# Editing a nanobody against an acyl carrier protein

The target was an acyl carrier protein from a Rhodospirillaceae bacterium, and the binder was a 121-residue nanobody (VHH).

Target sequence: MATGTDHQPSPDTFAALYEVIGGFNKTGTVLTPGTRFSEDLNFDSLVVMEFVAEVEDRFDISVPLNLLPDIATIADFAVALEKIVAEDRR

Starting nanobody: QVQLVESGGGLVQAGGSLRLSCAASGRLFNIKFMGWFRQAPGKEREFVAVVKWKTNRTDYAHSVKGRFTISRDNAKNTVYLQMNSLKPEDTAVYYCAVLLRPEGSQSKFYWGQGTQVTVSS

The predicted pose of the binder on its target:
Amino acid sequence: MATGTDHQPSPDTFAALYEVIGGFNKTGTVLTPGTRFSEDLNFDSLVVMEFVAEVEDRFDISVPLNLLPDIATIADFAVALEKIVAEDRR
Amino acid sequence: QVQLVESGGGLVQAGGSLRLSCAASGRLFNIKFMGWFRQAPGKEREFVAVVKWKTNRTDYAHSVKGRFTISRDNAKNTVYLQMNSLKPEDTAVYYCAVLLRPEGSQSKFYWGQGTQVTVSS
């Protein structure tokens, strides 16, 4: 494990994210945890916000939009997402 | 058929204030976000502030947080942007935007015509 104390996103979280990203993946890029929204998927800020809105509906959560500049990869988003879901369920 | 009408732009001295308004009309099913983006000459359009319609939560770009306040009139599909402590770098065309999710479809952004905000030193 990359770190023994850090939360690793679950396979179910990645699967759900891949399904949502699939609706925006016009070039058919193979999706992996290391796939980058900007460099690999060519998402601009508007497409990212459309994607976030779909994630919010799927998980019934609110994603702080000012987090987005700190997120580069699907794995980065998955970590943030699981943290938000955990906090929302409390 | 969605229409967004902005108003309230203009010329103001640095340190001054402006209040933008945006009214949305038409087929406004399942509003997700409504708010403001801006575009300065030679730059890409950037996020400024939104209201998340379901929760009434607000989000701001870091560059405007603490100076700008977005608010919503729930009886009307209308948002306002109170812009205080304006700086020359806030000069841009400000666009109202709404993100809608029509039933059975993906979300799509709809845009107003834009209103010019010019901040002089």

The site on the target was mostly helical, with an adjoining loop. It combined the hydrophobic Leu46, Met49 and Leu65 with the acidic Glu50, Glu54, Glu56, Asp57 and Asp60.

Every structure and effect reported here came from a computed prediction of the interface, not from measurement. Numbering runs sequentially along each chain and follows no antibody scheme. Residues belong to the nanobody unless marked as the target's. Each round edited the working design, meaning the best one up to that point.

## 1. Glu103Gly/Gln106Leu

The predicted effect of Glu103Gly/Gln106Leu on binding was favorable. In CDR3, Gln106 had rested against target Gly23 and hydrogen-bonded to its backbone. Leu106 instead lay against target Phe24 and Glu54, plausibly because an aromatic ring suits a nonpolar neighbor. Position 103 made no steady contact in either form, although its share of the gain could not be separated. Both edits were carried forward.

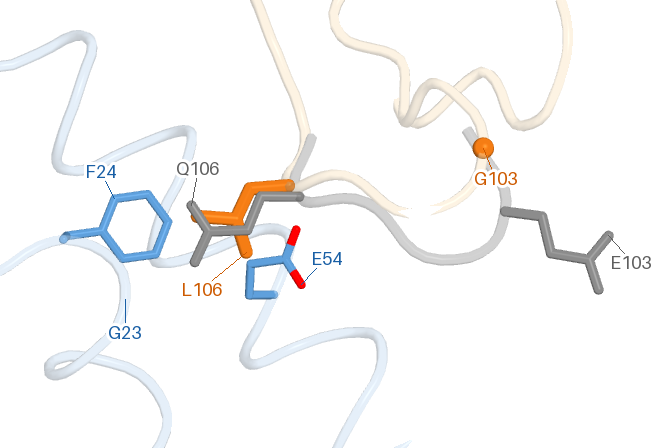
Gln106Leu/Glu103Gly with target Gly23, Phe24 and Glu54, showing old side chains in gray, new ones in orange and target residues in blue. Dashes in these pictures mark polar contacts in a single prediction; some don't hold up in repeat predictions, and the text doesn't count them.

## 2. Lys32Arg/Arg101Ser

Computed against the working design, Lys32Arg/Arg101Ser was negative for binding. Arg32 in CDR1 kept the salt bridge to target Asp57 and added contacts with target Ala53 and Glu54. In CDR3, however, Ser101 gave up salt bridges to target Glu54 and Asp57. Removing a positive charge beside these acids may have outweighed the new contacts. Neither edit was kept.

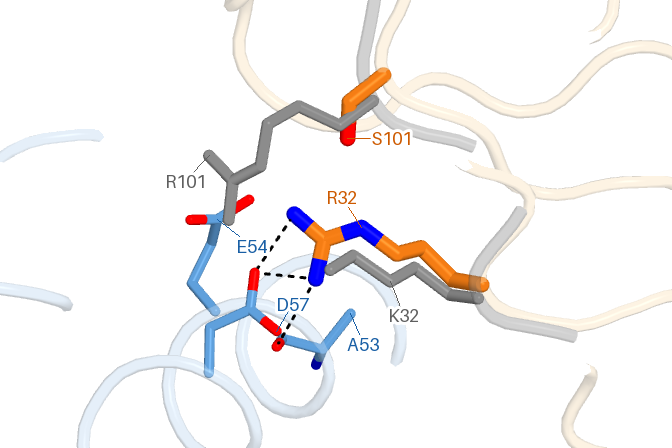
Lys32Arg/Arg101Ser with target Ala53, Glu54 and Asp57.

## 3. Phe33Tyr

According to the structural model, Phe33Tyr increased binding to the target. In the working design, Phe33 of CDR1 had contacted only target Leu65. Tyrosine lay against target Met49, Ala53, Glu56 and Leu65 and hydrogen-bonded to that glutamate. The added hydroxyl probably anchored the ring where hydrophobic and acidic surfaces met. Tyr33 joined the working design.

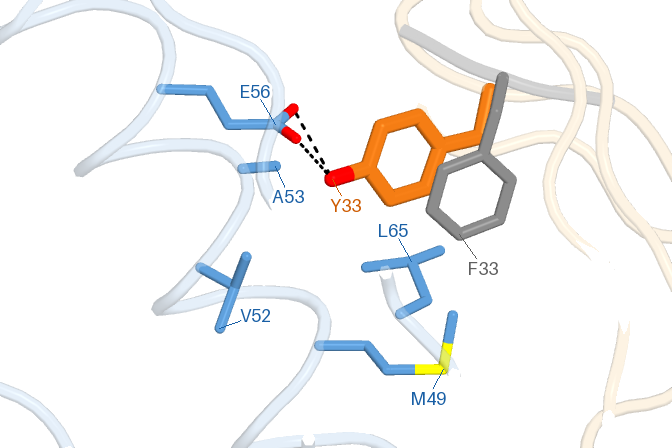
Phe33Tyr with target Met49, Val52, Ala53, Glu56 and Leu65.

## 4. Lys52His

The modelled grip of the Lys52His variant loosened sharply. Lys52 in CDR2 had formed a salt bridge with target Glu56, hydrogen-bonded to target Ser62 and the Val63 backbone, and leaned on target Glu56 and Leu65. Histidine retained only the bond to the serine, probably because it is shorter and mostly uncharged. Lys52 stayed.

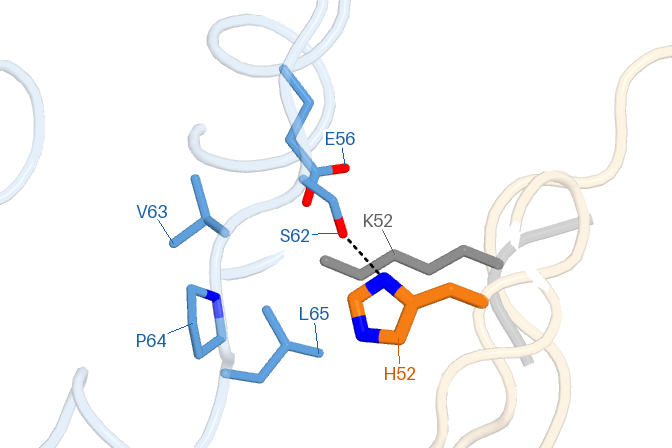
Lys52His with target Glu56, Ser62, Val63, Pro64 and Leu65.

## 5. Val50Tyr/Arg57Lys

In the prediction, the Val50Tyr/Arg57Lys variant looked like a much worse binder than the working design. Both positions lay in CDR2. Val50 had only grazed target Leu65, whereas Tyr50 pressed against target Met49 and Leu65. Lys57 lost the arginine's faint contact with target Ser62. These contacts did not explain so large a drop, and both edits were discarded.

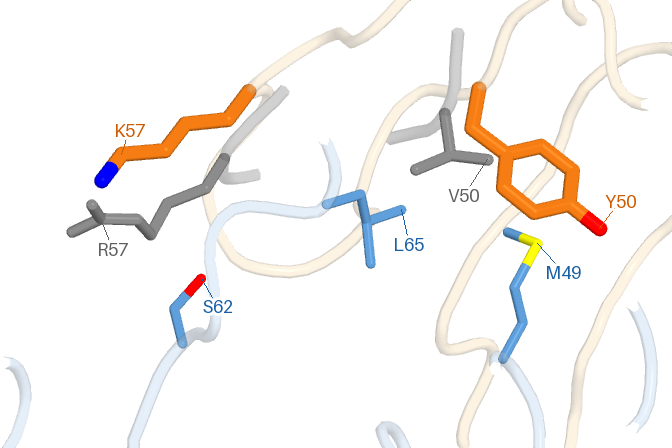
Val50Tyr/Arg57Lys with target Met49, Ser62 and Leu65.

## 6. Tyr33Pro/Lys108His

Predicted affinity following Tyr33Pro/Lys108His turned out far lower. The variant could not be placed reliably on the target, so its contacts were unknown. Tyr33 had been closely engaged, while Lys108 in CDR3 had only brushed target Glu50. Proline removes the aromatic ring and constrains the backbone, which made it the likelier cause, though it was not tested alone. The pair was dropped.

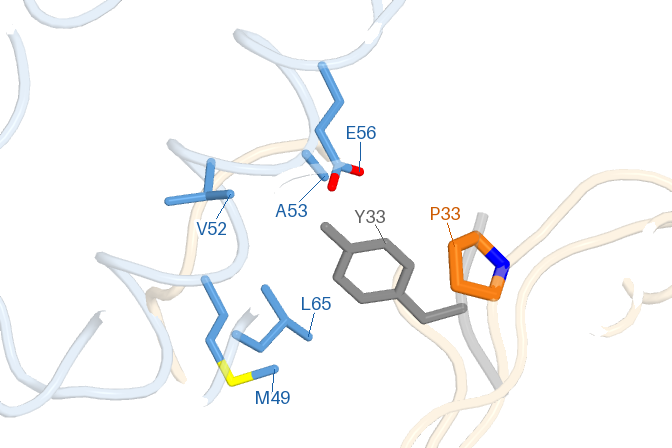
Tyr33Pro, superimposed on the earlier design's pose, with target Met49, Val52, Ala53, Glu56 and Leu65.

## 7. Tyr33Leu

The computed effect of Tyr33Leu on binding was strongly detrimental. Leucine made only glancing contact with target Leu65, losing the tyrosine's broad packing and its hydrogen bond to target Glu56. Hydrophobicity alone was apparently not enough here, and Tyr33 was retained.

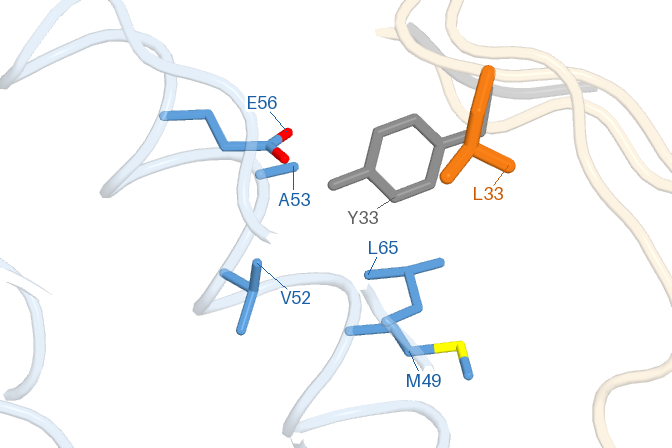
Tyr33Leu with target Met49, Val52, Ala53, Glu56 and Leu65.

## 8. Lys32Asn/Lys52Arg

Compared with the working design, Lys32Asn/Lys52Arg was computed to be negative for binding. Asn32 exchanged the salt bridge to target Asp57 for a hydrogen bond to target Glu56. Arg52 still bonded to target Glu56 and the Val63 backbone, but lost the lysine's packing and its bond to target Ser62. Tyr33 also lost its hold on target Ala53 and Glu56. Shape may therefore matter alongside charge at position 52, although either edit could have caused the decline. Neither was kept.

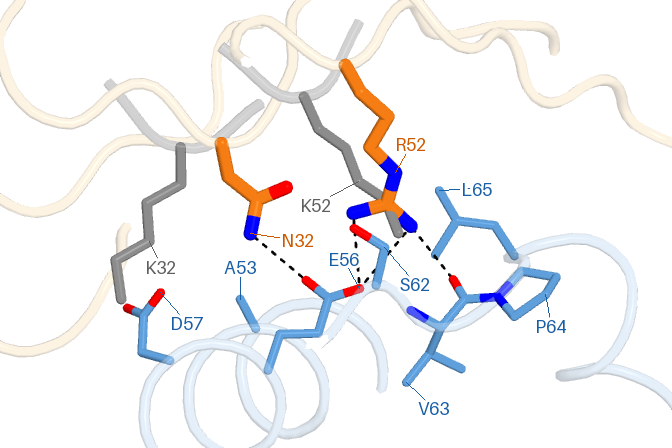
Lys52Arg/Lys32Asn with target Ala53, Glu56, Asp57 and Ser62 through Leu65.

## 9. Arg101Lys/Ser107Pro/Lys108Arg

According to the model, Arg101Lys/Ser107Pro/Lys108Arg increased binding. Within CDR3, Lys101 kept the salt bridge to target Glu54 and settled against that residue, but no longer reached target Asp57. Pro107 replaced the serine's hydrogen bonds to target Glu54 with packing against target Glu50 and Glu54. Position 108 still only skimmed target Glu50.

Proline may have stiffened the loop in a useful shape, but no single edit could be credited. All three were carried forward.

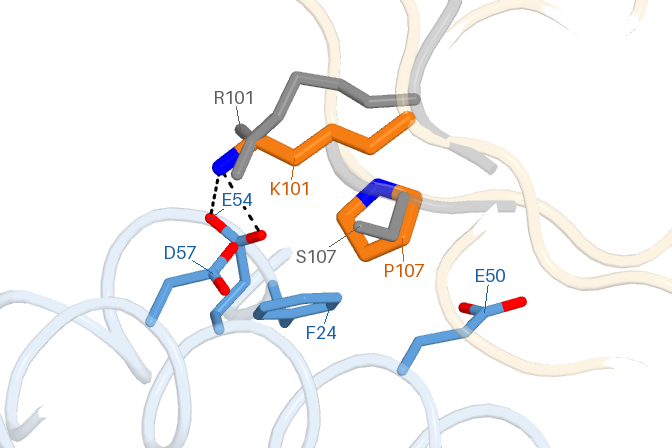
Ser107Pro/Arg101Lys with target Phe24, Glu50, Glu54 and Asp57.

## 10. Lys32Asn/Lys52His/Arg57Gly

The predicted grip of the Lys32Asn/Lys52His/Arg57Gly variant loosened greatly. Asn32 touched target Ala53 and held target Asp57 by a hydrogen bond in place of a salt bridge. His52 reduced the lysine's network to a hydrogen bond with target Glu56, and Gly57 lost contact with target Ser62. All three edits removed positive charge facing an acidic site, and Lys52His had already been costly alone. None was kept.

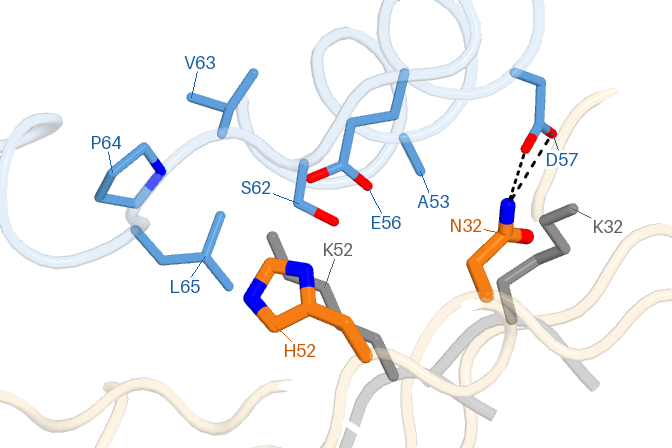
Lys52His/Lys32Asn with target Ala53, Glu56, Asp57 and Ser62 through Leu65.

## 11. Tyr33Ala/Phe109Ile

As modelled, the Tyr33Ala/Phe109Ile variant looked like a far weaker binder than the working design. Ala33 maintained none of the tyrosine's contacts. Ile109 in CDR3 still met target Met49 and Glu50 and gained a backbone hydrogen bond to the latter, but lost target Leu46. Removing both rings probably left the hydrophobic surface poorly covered. Both edits were discarded.

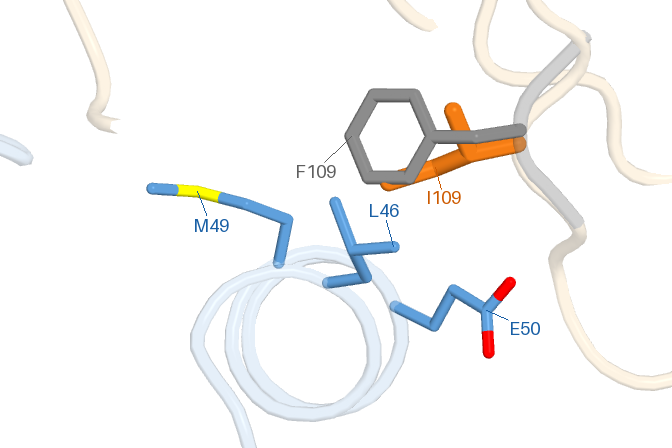
Phe109Ile with target Leu46, Met49 and Glu50.

## 12. Leu99Asp

Computed affinity following Leu99Asp turned out much lower. Leu99 in CDR3 had rested on target Glu50, and the variant gave no trustworthy arrangement of the complex. Aspartate would replace that packing with a negative charge beside a glutamate, so repulsion was a reasonable inference. Leu99 stayed.

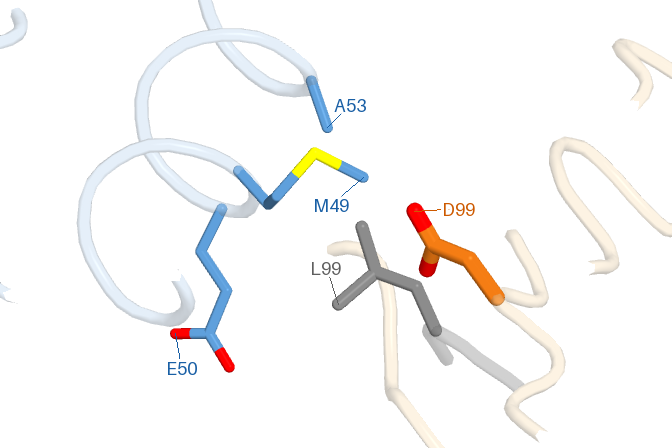
Leu99Asp with target Met49, Glu50 and Ala53.

## 13. Pro107Leu

The predicted effect of Pro107Leu on binding was detrimental. Leucine stayed against target Glu54 but traded target Glu50 for target Ala53. Nearby, Leu106 came away from target Phe24, and Lys101 lost its packing against target Glu54. The bulkier, more flexible residue may have shifted the loop. Pro107 was retained.

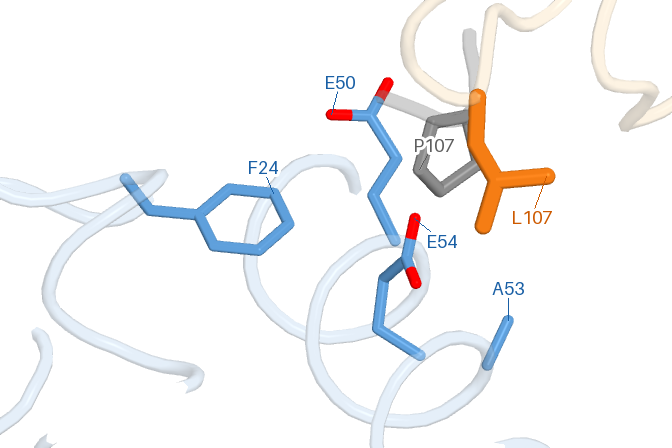
Pro107Leu with target Phe24, Glu50, Ala53 and Glu54.

## 14. Asp59Tyr/Lys101Asn

Computed against the working design, Asp59Tyr/Lys101Asn was strongly negative for binding. Tyr59 in CDR2 still lay against target Pro64 and Leu65, but lacked the aspartate's hydrogen bond to that leucine's backbone. Asn101 lost the salt bridge to target Glu54 and only brushed target Glu54 and Asp57. Either missing interaction could have mattered, and the pair was dropped.

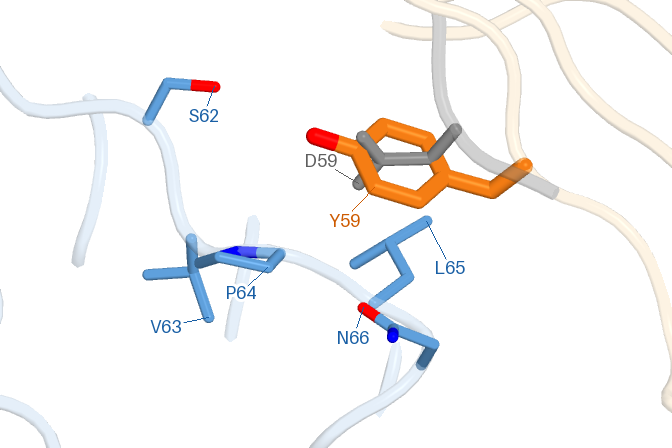
Asp59Tyr with target Ser62, Val63, Pro64, Leu65 and Asn66.

## 15. Tyr33Leu

According to the structural model, Tyr33Leu, now tried with the round 9 edits in place, decreased binding. Leucine again lost the contacts with target Ala53 and Glu56 and scarcely reached target Leu65. The penalty was smaller than in round 7, but suggested the same preference for a ring. The working design was unchanged.

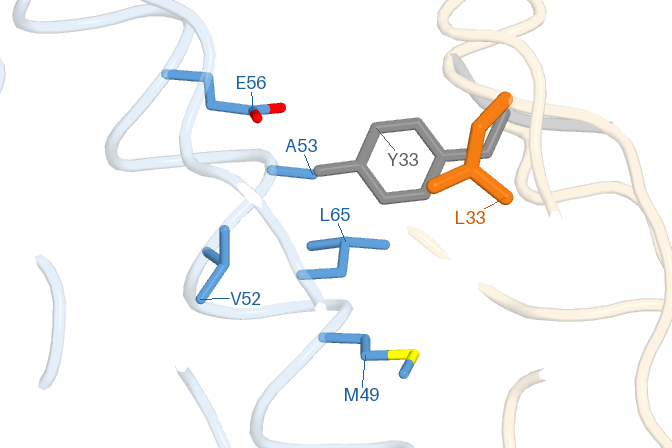
Tyr33Leu with target Met49, Val52, Ala53, Glu56 and Leu65.

## 16. Leu99Val/Phe109His

The modelled grip of the Leu99Val/Phe109His variant loosened markedly. Val99 preserved the contact with target Glu50. His109 still met target Leu46 and Glu50 and gained hydrogen bonds to the latter, but lost target Met49. Farther away, Lys54 parted from target Asp60, and His62 from target Asn66. Polar bonds may have been a poor exchange for hydrophobic cover, though the smaller valine could also have contributed. Neither edit was kept.

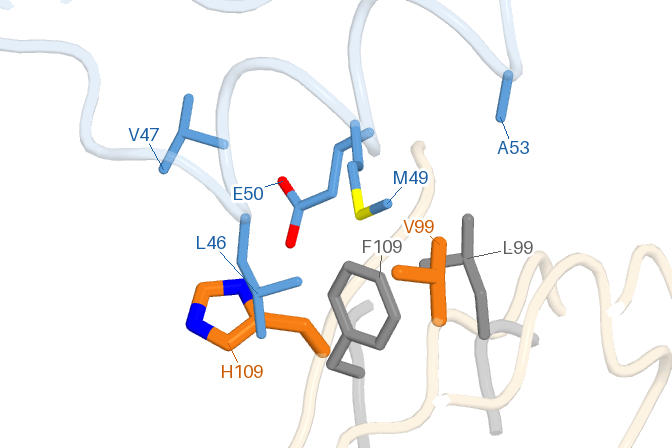
Phe109His/Leu99Val with target Leu46, Val47, Met49, Glu50 and Ala53.

## The final design and what the predictions favored

The best design was the one from round 9, carrying Phe33Tyr/Arg101Lys/Glu103Gly/Gln106Leu/Ser107Pro/Lys108Arg. It was predicted to bind far better than the starting nanobody, and its interface was modelled with confidence.

Final sequence: QVQLVESGGGLVQAGGSLRLSCAASGRLFNIKYMGWFRQAPGKEREFVAVVKWKTNRTDYAHSVKGRFTISRDNAKNTVYLQMNSLKPEDTAVYYCAVLLKPGGSLPRFYWGQGTQVTVSS

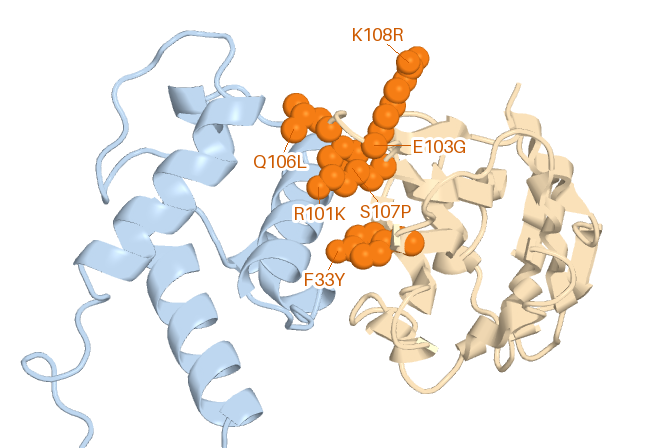
The whole final complex, with the target in pale blue, the nanobody in pale orange and side chains that differ from the start as orange spheres.

The predictions favored a binder that covered the target's hydrophobic patch and met the surrounding acids with positive charges. Single edits gave the clearest preferences: tyrosine at 33 for packing and a hydrogen bond, lysine at 52 to link target Glu56 with the adjoining loop, leucine over aspartate at 99, and proline over leucine at 107.

Combined edits pointed less firmly to positive side chains at 32 and 101, aspartate at 59, leucine at 106 and phenylalanine at 109. Framework Phe37, Phe47 and Trp111 together covered target Leu46, Met49 and Leu65, but were never varied.

The predictions argued against removing the ring at 33, replacing Lys52, placing an acid beside target Glu50, or stripping positive charge from the interface. Extra contacts alone did not ensure better predicted binding, as the variant carrying Tyr50 showed.